Nanobody variants against the toxin YoeB

Target, YoeB: MSERKLAWTDEAWKDYIYWQSQDKKTLKRINKLIKETKSLPFEGIGKPEPLKENLSGFWSRRIDDTNRLVYAVDDDYLTIISCRYHYQL

Starting nanobody (VHH): EVQLLESGGGEVQPGGSLRLSCAASGFTRPPKIMSWYRQAPGKQREWVSVIQDGVTPNYAESVKGRFTISRDNAKNTLYLQMSSLRAEDTAVYYCAKRKPPFALIDGFYWGQGTLVTVKP

Backbone model:
């Protein structure tokens, strides 16, 4: 079984770069979450939960009290939507 | 053209059971991930369950232990076995397949839905 490819929105990439320069501990947490999400997108660390209403179809995993990893998964891609702040649109 | 067609909805009394089916066609490869969603009157769609080949299925807390998702790859058909039905399970049920990543907004193929009504 081939691994899912990893894709980033521009916003998610800006968040990821932010963490590279600001907080290596948070960056390591994000990396761990992404690694697990590629194989187990709906369970595991960070309490993965589906987002509701206008965000239905996206999922969230906890980075810390303030920050969430928001993502979508399909057959071929894990797409990171954002990885800073608590997503609320 | 991708098409998803749900069937098996109907009226049932509390505690009853129903089996929903979703016939899938038009995919270039068999889908790996398929989902069920539902929409109660006046509410937004909500996730119910997801199945992925080789992985234990996952469920919303409100249906865990009562609903079972399954699929028959030879028939390209997704199923949702519902048991111990409650009034709050009344909704239109949709099967869904997420599109490739560049279709993030409205990023699913949806069926037309099948109505499940649990009478009080």
């Amino acid at each position: 079984m081939s691994e899912r490819k990893l894709a980033w929105t521009d916003e998610a990439w800006k968040d990821y770069i932010y963490w590279q320069s600001q907080d290596k501990k948070t960056l390591k947490r994000i990396n761990k979450l992404i690694k697990e999400t590629k194989s187990l997108p709906f369970e595991g660390i960070g309490k993965p939960e589906p987002l509701k209403e206008n965000l239905s179809g996206f999922w969230s995993r906890r980075i810390d009290d303030t920050n969430r990893l928001v993502y979508a998964v399909d057959d071929d891609y894990l797409t990171i939507i954002s990885c800073r702040y608590h997503y609320q649109l | 053209e991708v098409q998803l067609l749900e069937s098996g909805g109907g009226e049932v009394q509390p505690g009853g059971s129903l089996r929903l089916s979703c016939a899938a066609s038009g995919f270039t490869r068999p889908p790996k991930i398929m989902s069920w969603y539902r929409q109660a009157p006046g509410k937004q769609r909500e996730w119910v369950s997801v199945i992925q080949d080789g992985v234990t299925p996952n469920y919303a807390e409100s249906v865990k232990g009562r609903f079972t998702i399954s699929r028959d790859n030879a028939k390209n058909t997704l199923y949702l076995q519902m048991s111990s039905l409650r009034a709050e399970d009344t909704a239109v049920y949709y099967c869904a397949k997420r599109k490739p990543p560049f279709a993030l907004i409205d990023g699913f193929y949806w069926g037309q839905g099948t109505l499940v009504t649990v009478k009080p």

The site on YoeB combined an acidic loop (Asp74, Asp75, Asp76), a nonpolar patch around Phe42 and Trp59, and a loop running from Glu53 to Phe58. At the start, binder Arg29, Lys32, Lys97 and Arg98 faced the acidic loop, while binder Ile33, Val50 and Asn58 gathered around target Phe42. All structures and outcomes here were predicted by computation, and none came from an experiment. Residues are numbered sequentially along each chain, not by an antibody scheme. The baseline is the best design at the time, from which each variant was made.

1. With K32H and V55I included, the binder was predicted to fall far short of the baseline. In CDR1, Lys32 had rested against target Asp75 and hydrogen-bonded to it through the backbone, whereas Val55 in CDR2 had only grazed target Leu40 and Glu43. The variant could not be placed reliably on the target. Losing a positive charge beside the acidic loop was a plausible cause, though the changes were not separated. Neither was kept.

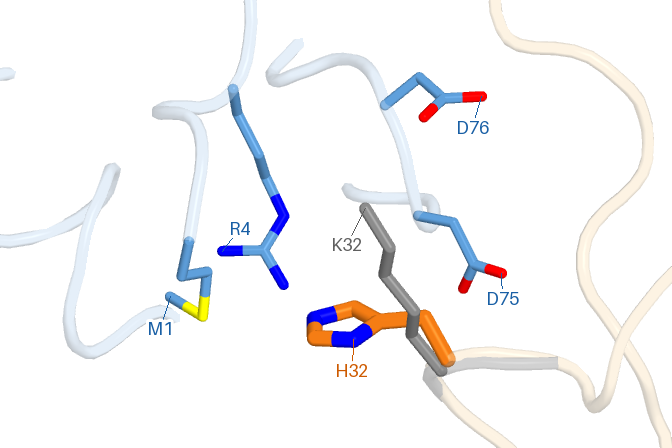
K32H overlaid on the baseline pose near target Met1, Arg4, Asp75 and Asp76, with the old side chain gray, the new one orange and target residues blue. These views use one predicted model apiece and draw its polar contacts as dashes; only those that persist from model to model count as bonds in the text.

2. Carrying K99N, the binder was severely impaired in predicted binding, and the baseline stood. Lys99 in CDR3 had made only marginal contact with target Asp74, and the variant's pose was uncertain, so contacts did not explain the size of the loss. Longer-range attraction to the acidic loop, or an effect on CDR3 shape, may have mattered.

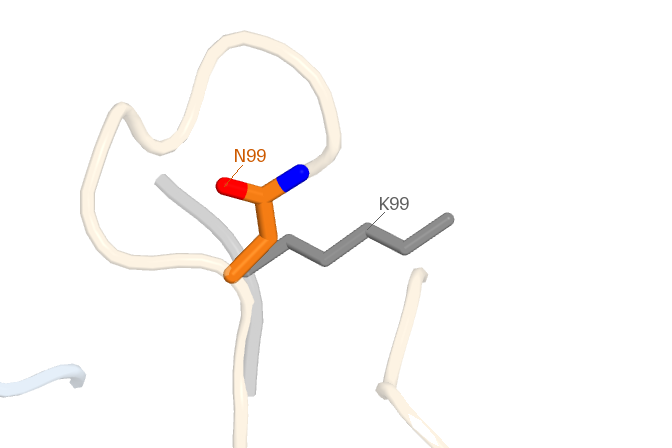
K99N overlaid on the baseline pose, with no target residue near enough to draw.

3. The bottom line on K32H with K99N was much poorer computed binding. Both lysines, previously near target Asp75 and Asp74 respectively, were gone, and no dependable pose emerged. Since K99N had been damaging alone, this rejected variant said little about His32 itself.

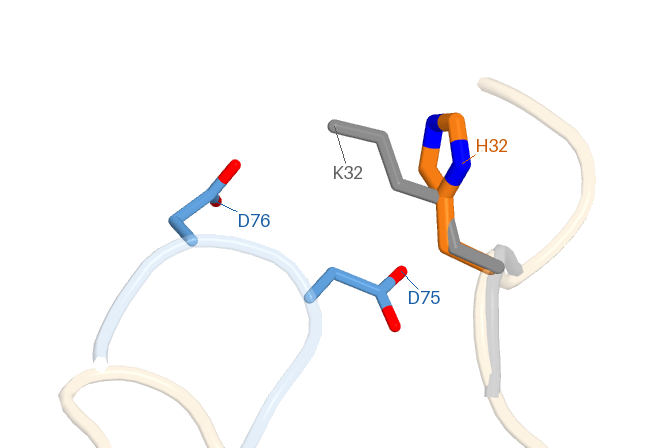
K32H overlaid on the baseline pose beside target Asp75 and Asp76.

4. Mutant V55K showed greatly enhanced target binding in the prediction and became the baseline. Val55 had skimmed target Leu40 and Glu43, and Lys55 touched target Ser39 and Leu40 just as lightly. The gain belonged to this single change, but direct contacts did not account for it. Lysine may have suited an exposed edge near the negative Glu43 better than a nonpolar side chain did.

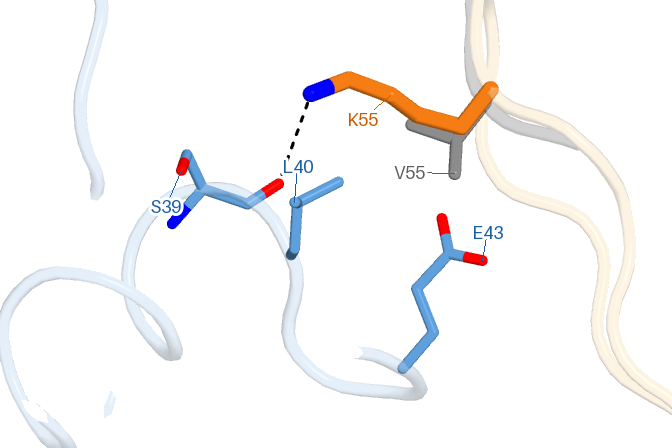
V55K with target Ser39, Leu40 and Glu43.

5. N58H with L104D: a better binder by prediction, and both changes were carried forward. In CDR2, His58 kept the contact Asn58 had made with target Phe42 and also reached Glu43. In CDR3, Leu104 had leaned on target Ile81, while Asp104 found no lasting partner. Elsewhere, binder Gln44 gained a hydrogen bond to the backbone of target Asn54, the backbone of binder Arg45 bonded to target Ser56, and binder Phe102 settled against target Tyr77. The histidine ring may have covered Phe42 more fully, but either change could have driven the improvement.

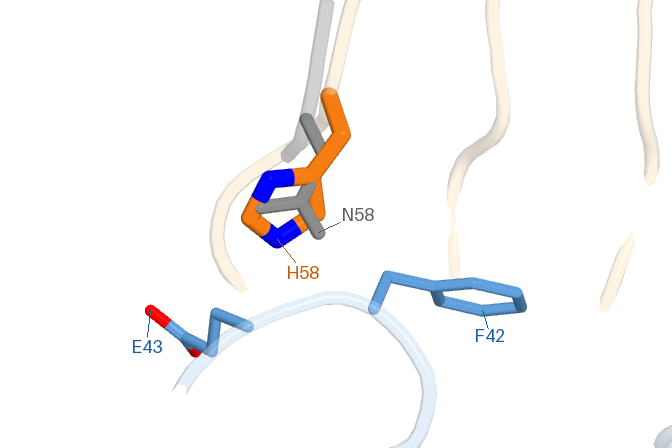
N58H with target Phe42 and Glu43.

6. In the case of I105P, expected affinity for the target stayed about where it was. Ile105 in CDR3 had lain against target Ile81, whereas Pro105 held no consistent contact, and binder Asp106 also left target Phe58. Those contacts apparently contributed little. The baseline was retained.

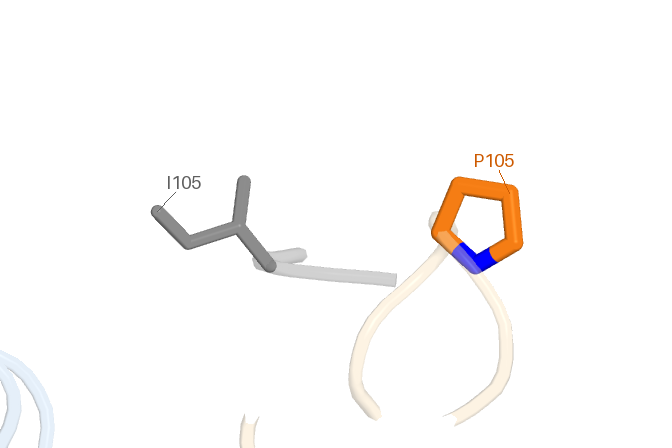
I105P with the baseline binder overlaid on the new pose and no target residue within drawing range.

7. With Q52R, R98Y and D106F included, the binder was predicted to underperform the baseline badly, and all were discarded. Gln52 in CDR2 had hydrogen-bonded to target Arg4. Arg52 reached target Pro41 and the Ser39 backbone but set a positive charge beside that arginine. In CDR3, Tyr98 traded the bond between Arg98 and the target Gly57 backbone for one to Thr79, and Phe106 added target Thr9 and Ile81 to the existing Phe58 contact. Binder Lys97 lost its salt bridge to target Asp75. The added packing seemingly could not offset the poorer charge match.

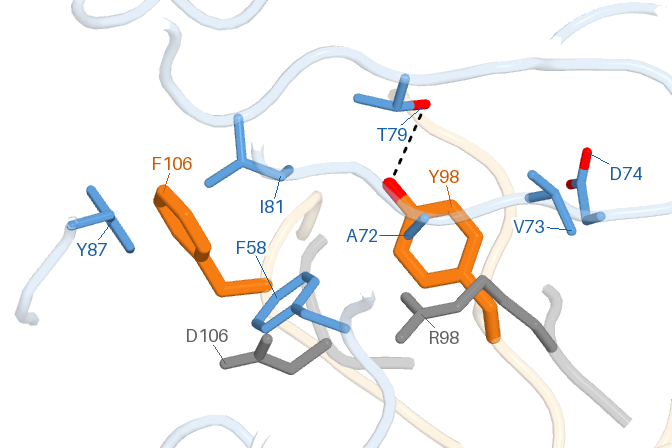
R98Y and D106F among target Phe58, Ala72, Val73, Asp74, Thr79 and Ile81.

8. Carrying K97N and P101T, the binder was greatly impaired in modelled binding relative to the baseline, which stayed in place. In CDR3, Lys97 had formed the salt bridge to target Asp75, and Pro101 had sat against target Tyr77 and Thr79. The new pose was too uncertain to read. Neutral asparagine cannot form a salt bridge, which offered one explanation, although Thr101 might also have disturbed the loop.

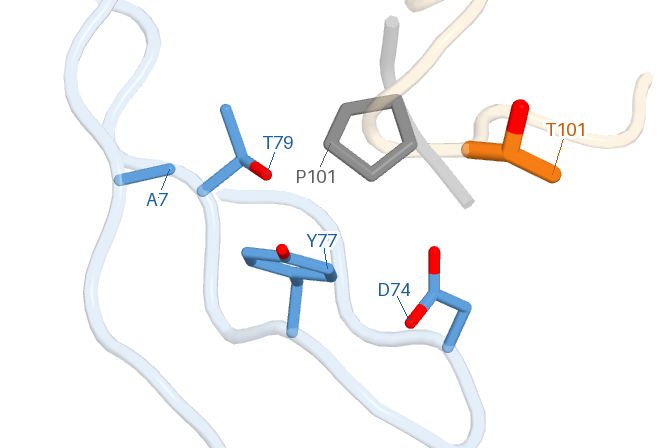
P101T with target Ala7, Asp74, Tyr77 and Thr79.

9. For I33L, P100S and F108Y, the bottom line was far poorer predicted binding, and none was kept. Ile33 in CDR1 had spanned target Phe42 and Asp74 while its backbone bonded to Asp75. In CDR3, Pro100 had brushed target Asp74 and Phe108 had covered target Gly57. Without a trustworthy pose the cause remained open, but a close fit at position 33 or the stiffness of Pro100 could have been important.

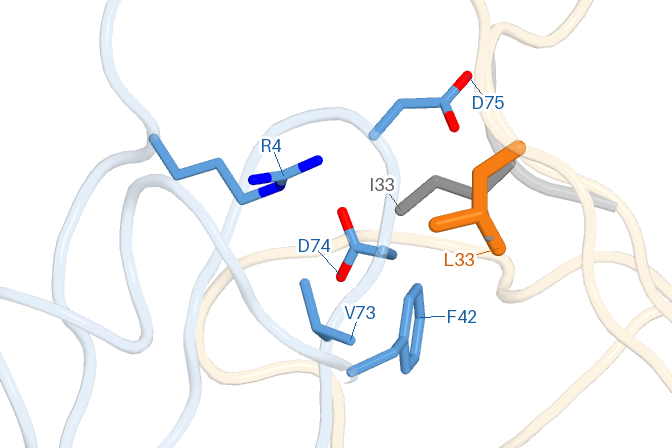
I33L overlaid on the baseline pose among target Arg4, Phe42, Val73, Asp74 and Asp75.

10. In the mutant with K32R, H58K and P101G, computed target binding was sharply diminished, and the baseline held. Lys58 formed a salt bridge with target Glu36 in place of the histidine's contacts with Phe42 and Glu43. Arg32 lost the hold on target Asp75 and merely grazed Met1, and Gly101 had no stable partner. Binder Ile33 also came off target Phe42, and the hydrogen bonds to target Asn54 and Ser56 disappeared. Together these suggested that the binder had shifted out of its seat.

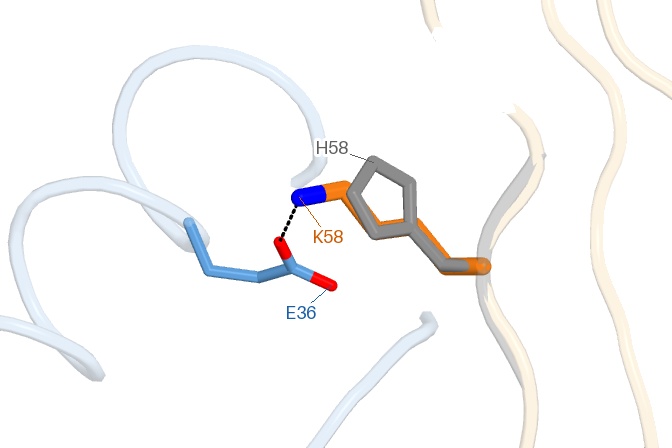
H58K near target Glu36, with the baseline binder overlaid on the new pose.

11. K32R with I105P: essentially no change in predicted binding, and no new baseline. Arg32 preserved the lysine's contacts with target Asp75 and added a hydrogen bond to that residue's backbone, but it also approached the positive target Arg4, so benefit and repulsion may have cancelled. Pro105 gave up target Ile81, as in variant 6. Arginine therefore appeared tolerable at position 32.

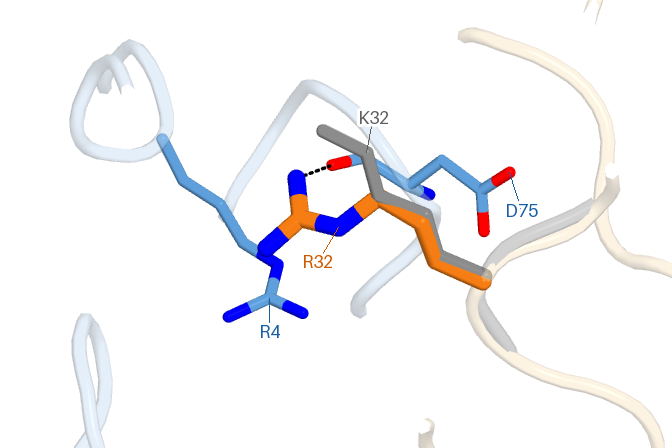
K32R with target Arg4 and Asp75.

12. In the case of P101G with I105P, expected affinity increased, and the pair entered the baseline. Gly101 exchanged the proline's packing against target Tyr77 and Thr79 for a backbone hydrogen bond to Asp74. Pro105 lay against target Leu55 and Phe58, where Ile105 had met Ile81. Binder Phe102 and Asp106 left target Tyr77 and Phe58, respectively. Because I105P alone had been neutral, the gain depended on P101G, either by itself or together with the proline. Glycine's flexibility probably let CDR3 settle differently. With variant 11, this also made H58K the leading suspect in variant 10.

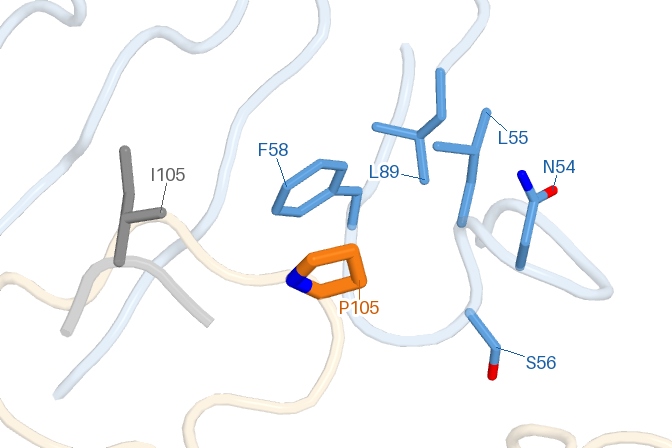
I105P near target Asn54, Leu55, Ser56, Phe58 and Leu89, with the previous binder overlaid on the new pose.

13. With K32L, Q52M and R98E included, the binder was predicted to trail the baseline by a wide margin and was set aside. Lys32 had engaged target Asp75, Gln52 had met target Arg4 and Pro41, and Arg98 had lain along target Ala72 and Asp74. No reliable placement was found afterwards. Removing positive charges and adding a negative one opposite the acidic loop was likely unfavorable, and methionine was a poor stand-in for glutamine as a hydrogen-bond partner.

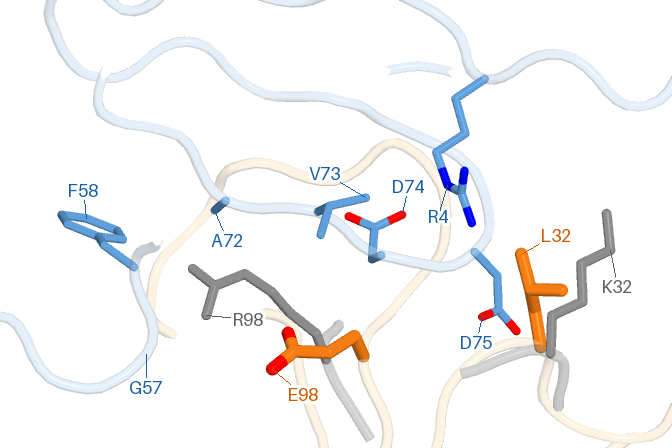
R98E and K32L overlaid on the baseline pose near target Arg4, Gly57, Phe58, Ala72, Asp74 and Asp75.

14. Carrying P31Y and K97D, the binder was heavily impaired in computed binding, so the baseline remained. Pro31 in CDR1 had only brushed target Asp75, and Tyr31 made no persistent contact. Asp97 lost the lysine's salt bridge to Asp75 and found no replacement. Binder Ile33 and Gln52 also slipped off target Phe42 and Pro41, respectively. As in variant 8, the result pointed to a need for positive charge at position 97, though that position was not changed alone.

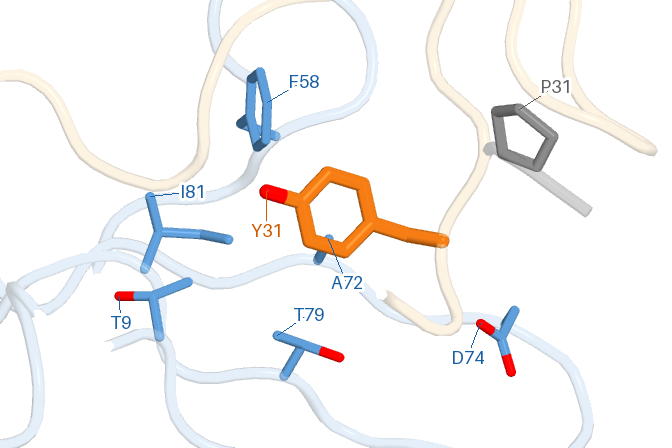
P31Y with target Thr9, Phe58, Ala72, Asp74, Thr79 and Ile81, the baseline binder overlaid on the new pose.

15. The bottom line on Q52E, F102S and P105Q was improved predicted binding, and all were carried forward. Glu52 turned the hydrogen bond with target Arg4 into a salt bridge, while giving up Pro41. Gln105 kept target Leu55 and Phe58, extended to Asn54 and Ser56, and hydrogen-bonded to the Ser56 backbone. Ser102, like Phe102, only skirted target Ala72, Asp74 and Thr79. On the other side, binder Lys55 came near the like-charged target Arg4, and binder Pro100 left target Tyr77. The new polar contacts plausibly outweighed these costs, but no single change could be credited.

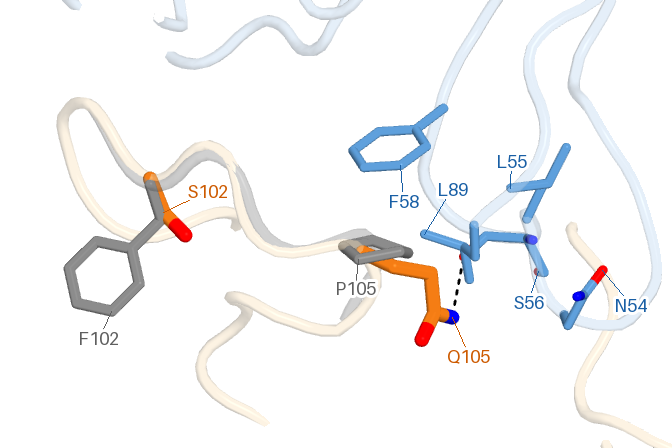
P105Q and F102S with target Asn54, Leu55, Ser56, Phe58 and Leu89.

16. In the mutant with V50I and R98E, modelled target binding was greatly diminished, and neither change was kept. Ile50 in CDR2 retained target Phe42 and added Trp59. Glu98 lost the arginine's hydrogen bond to the target Gly57 backbone and its contact with Ala72, remaining against Asp74. The backbone bond from binder Arg45 to target Ser56 also went. Repulsion between Glu98 and the acidic loop seemed the likeliest cause, although crowding by Ile50 was not excluded.

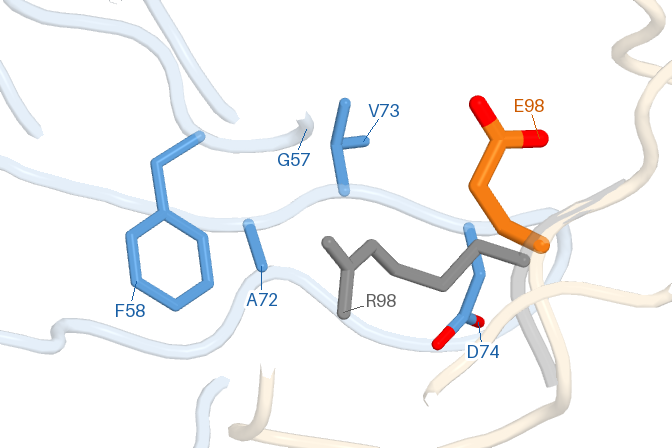
R98E with target Gly57, Phe58, Ala72, Val73 and Asp74.

The best design overall was variant 15, which had a confidently modelled interface and was predicted to bind far better than the start. It differed from the start by Q52E, V55K, N58H, P101G, F102S, L104D and I105Q.

Final nanobody: EVQLLESGGGEVQPGGSLRLSCAASGFTRPPKIMSWYRQAPGKQREWVSVIEDGKTPHYAESVKGRFTISRDNAKNTLYLQMSSLRAEDTAVYYCAKRKPGSADQDGFYWGQGTLVTVKP

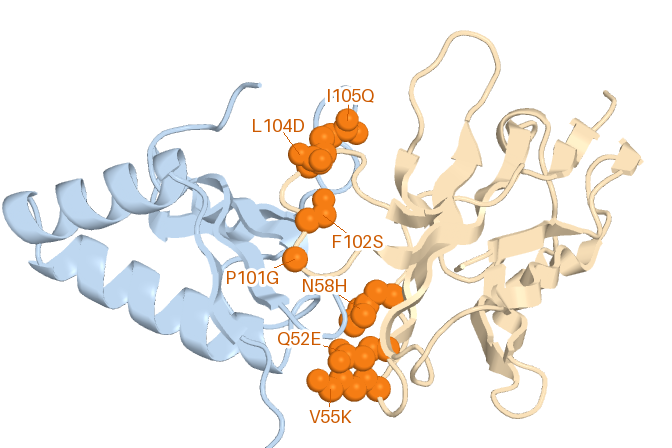
The whole final complex, with the target pale blue, the binder pale orange and the side chains that differ from the start as orange spheres.

Above all, the predictions favored positive charge facing YoeB's acidic loop. Binder Arg29 paired with target Asp76, Lys97 paired with Asp75, and Arg98 lay against Asp74 while bonding to the Gly57 backbone. Binder position 32 accepted lysine or arginine, and Lys99 mattered despite its slight contact. Around target Phe42, the favored binder residues were Ile33, Val50 and His58, with framework Trp47 covering target Pro50 and Trp59.

At the edges, the predictions favored lysine over valine at binder position 55, the only gain from a lone change. In the final model it bonded to the target Ser39 backbone. In combination with other changes, they also favored an acidic Glu52 opposite target Arg4, a flexible Gly101 whose backbone could reach target Asp74, and a polar Gln105 along target Asn54 to Phe58. Packing on target Ile81 appeared dispensable.

The predictions argued against neutralizing or reversing the charges at binder positions 32, 97, 98 and 99, against arginine at 52 or lysine at 58, and against adding nonpolar contact at the expense of charge pairing. Apart from K99N, those cautions rested on variants that carried several changes at once.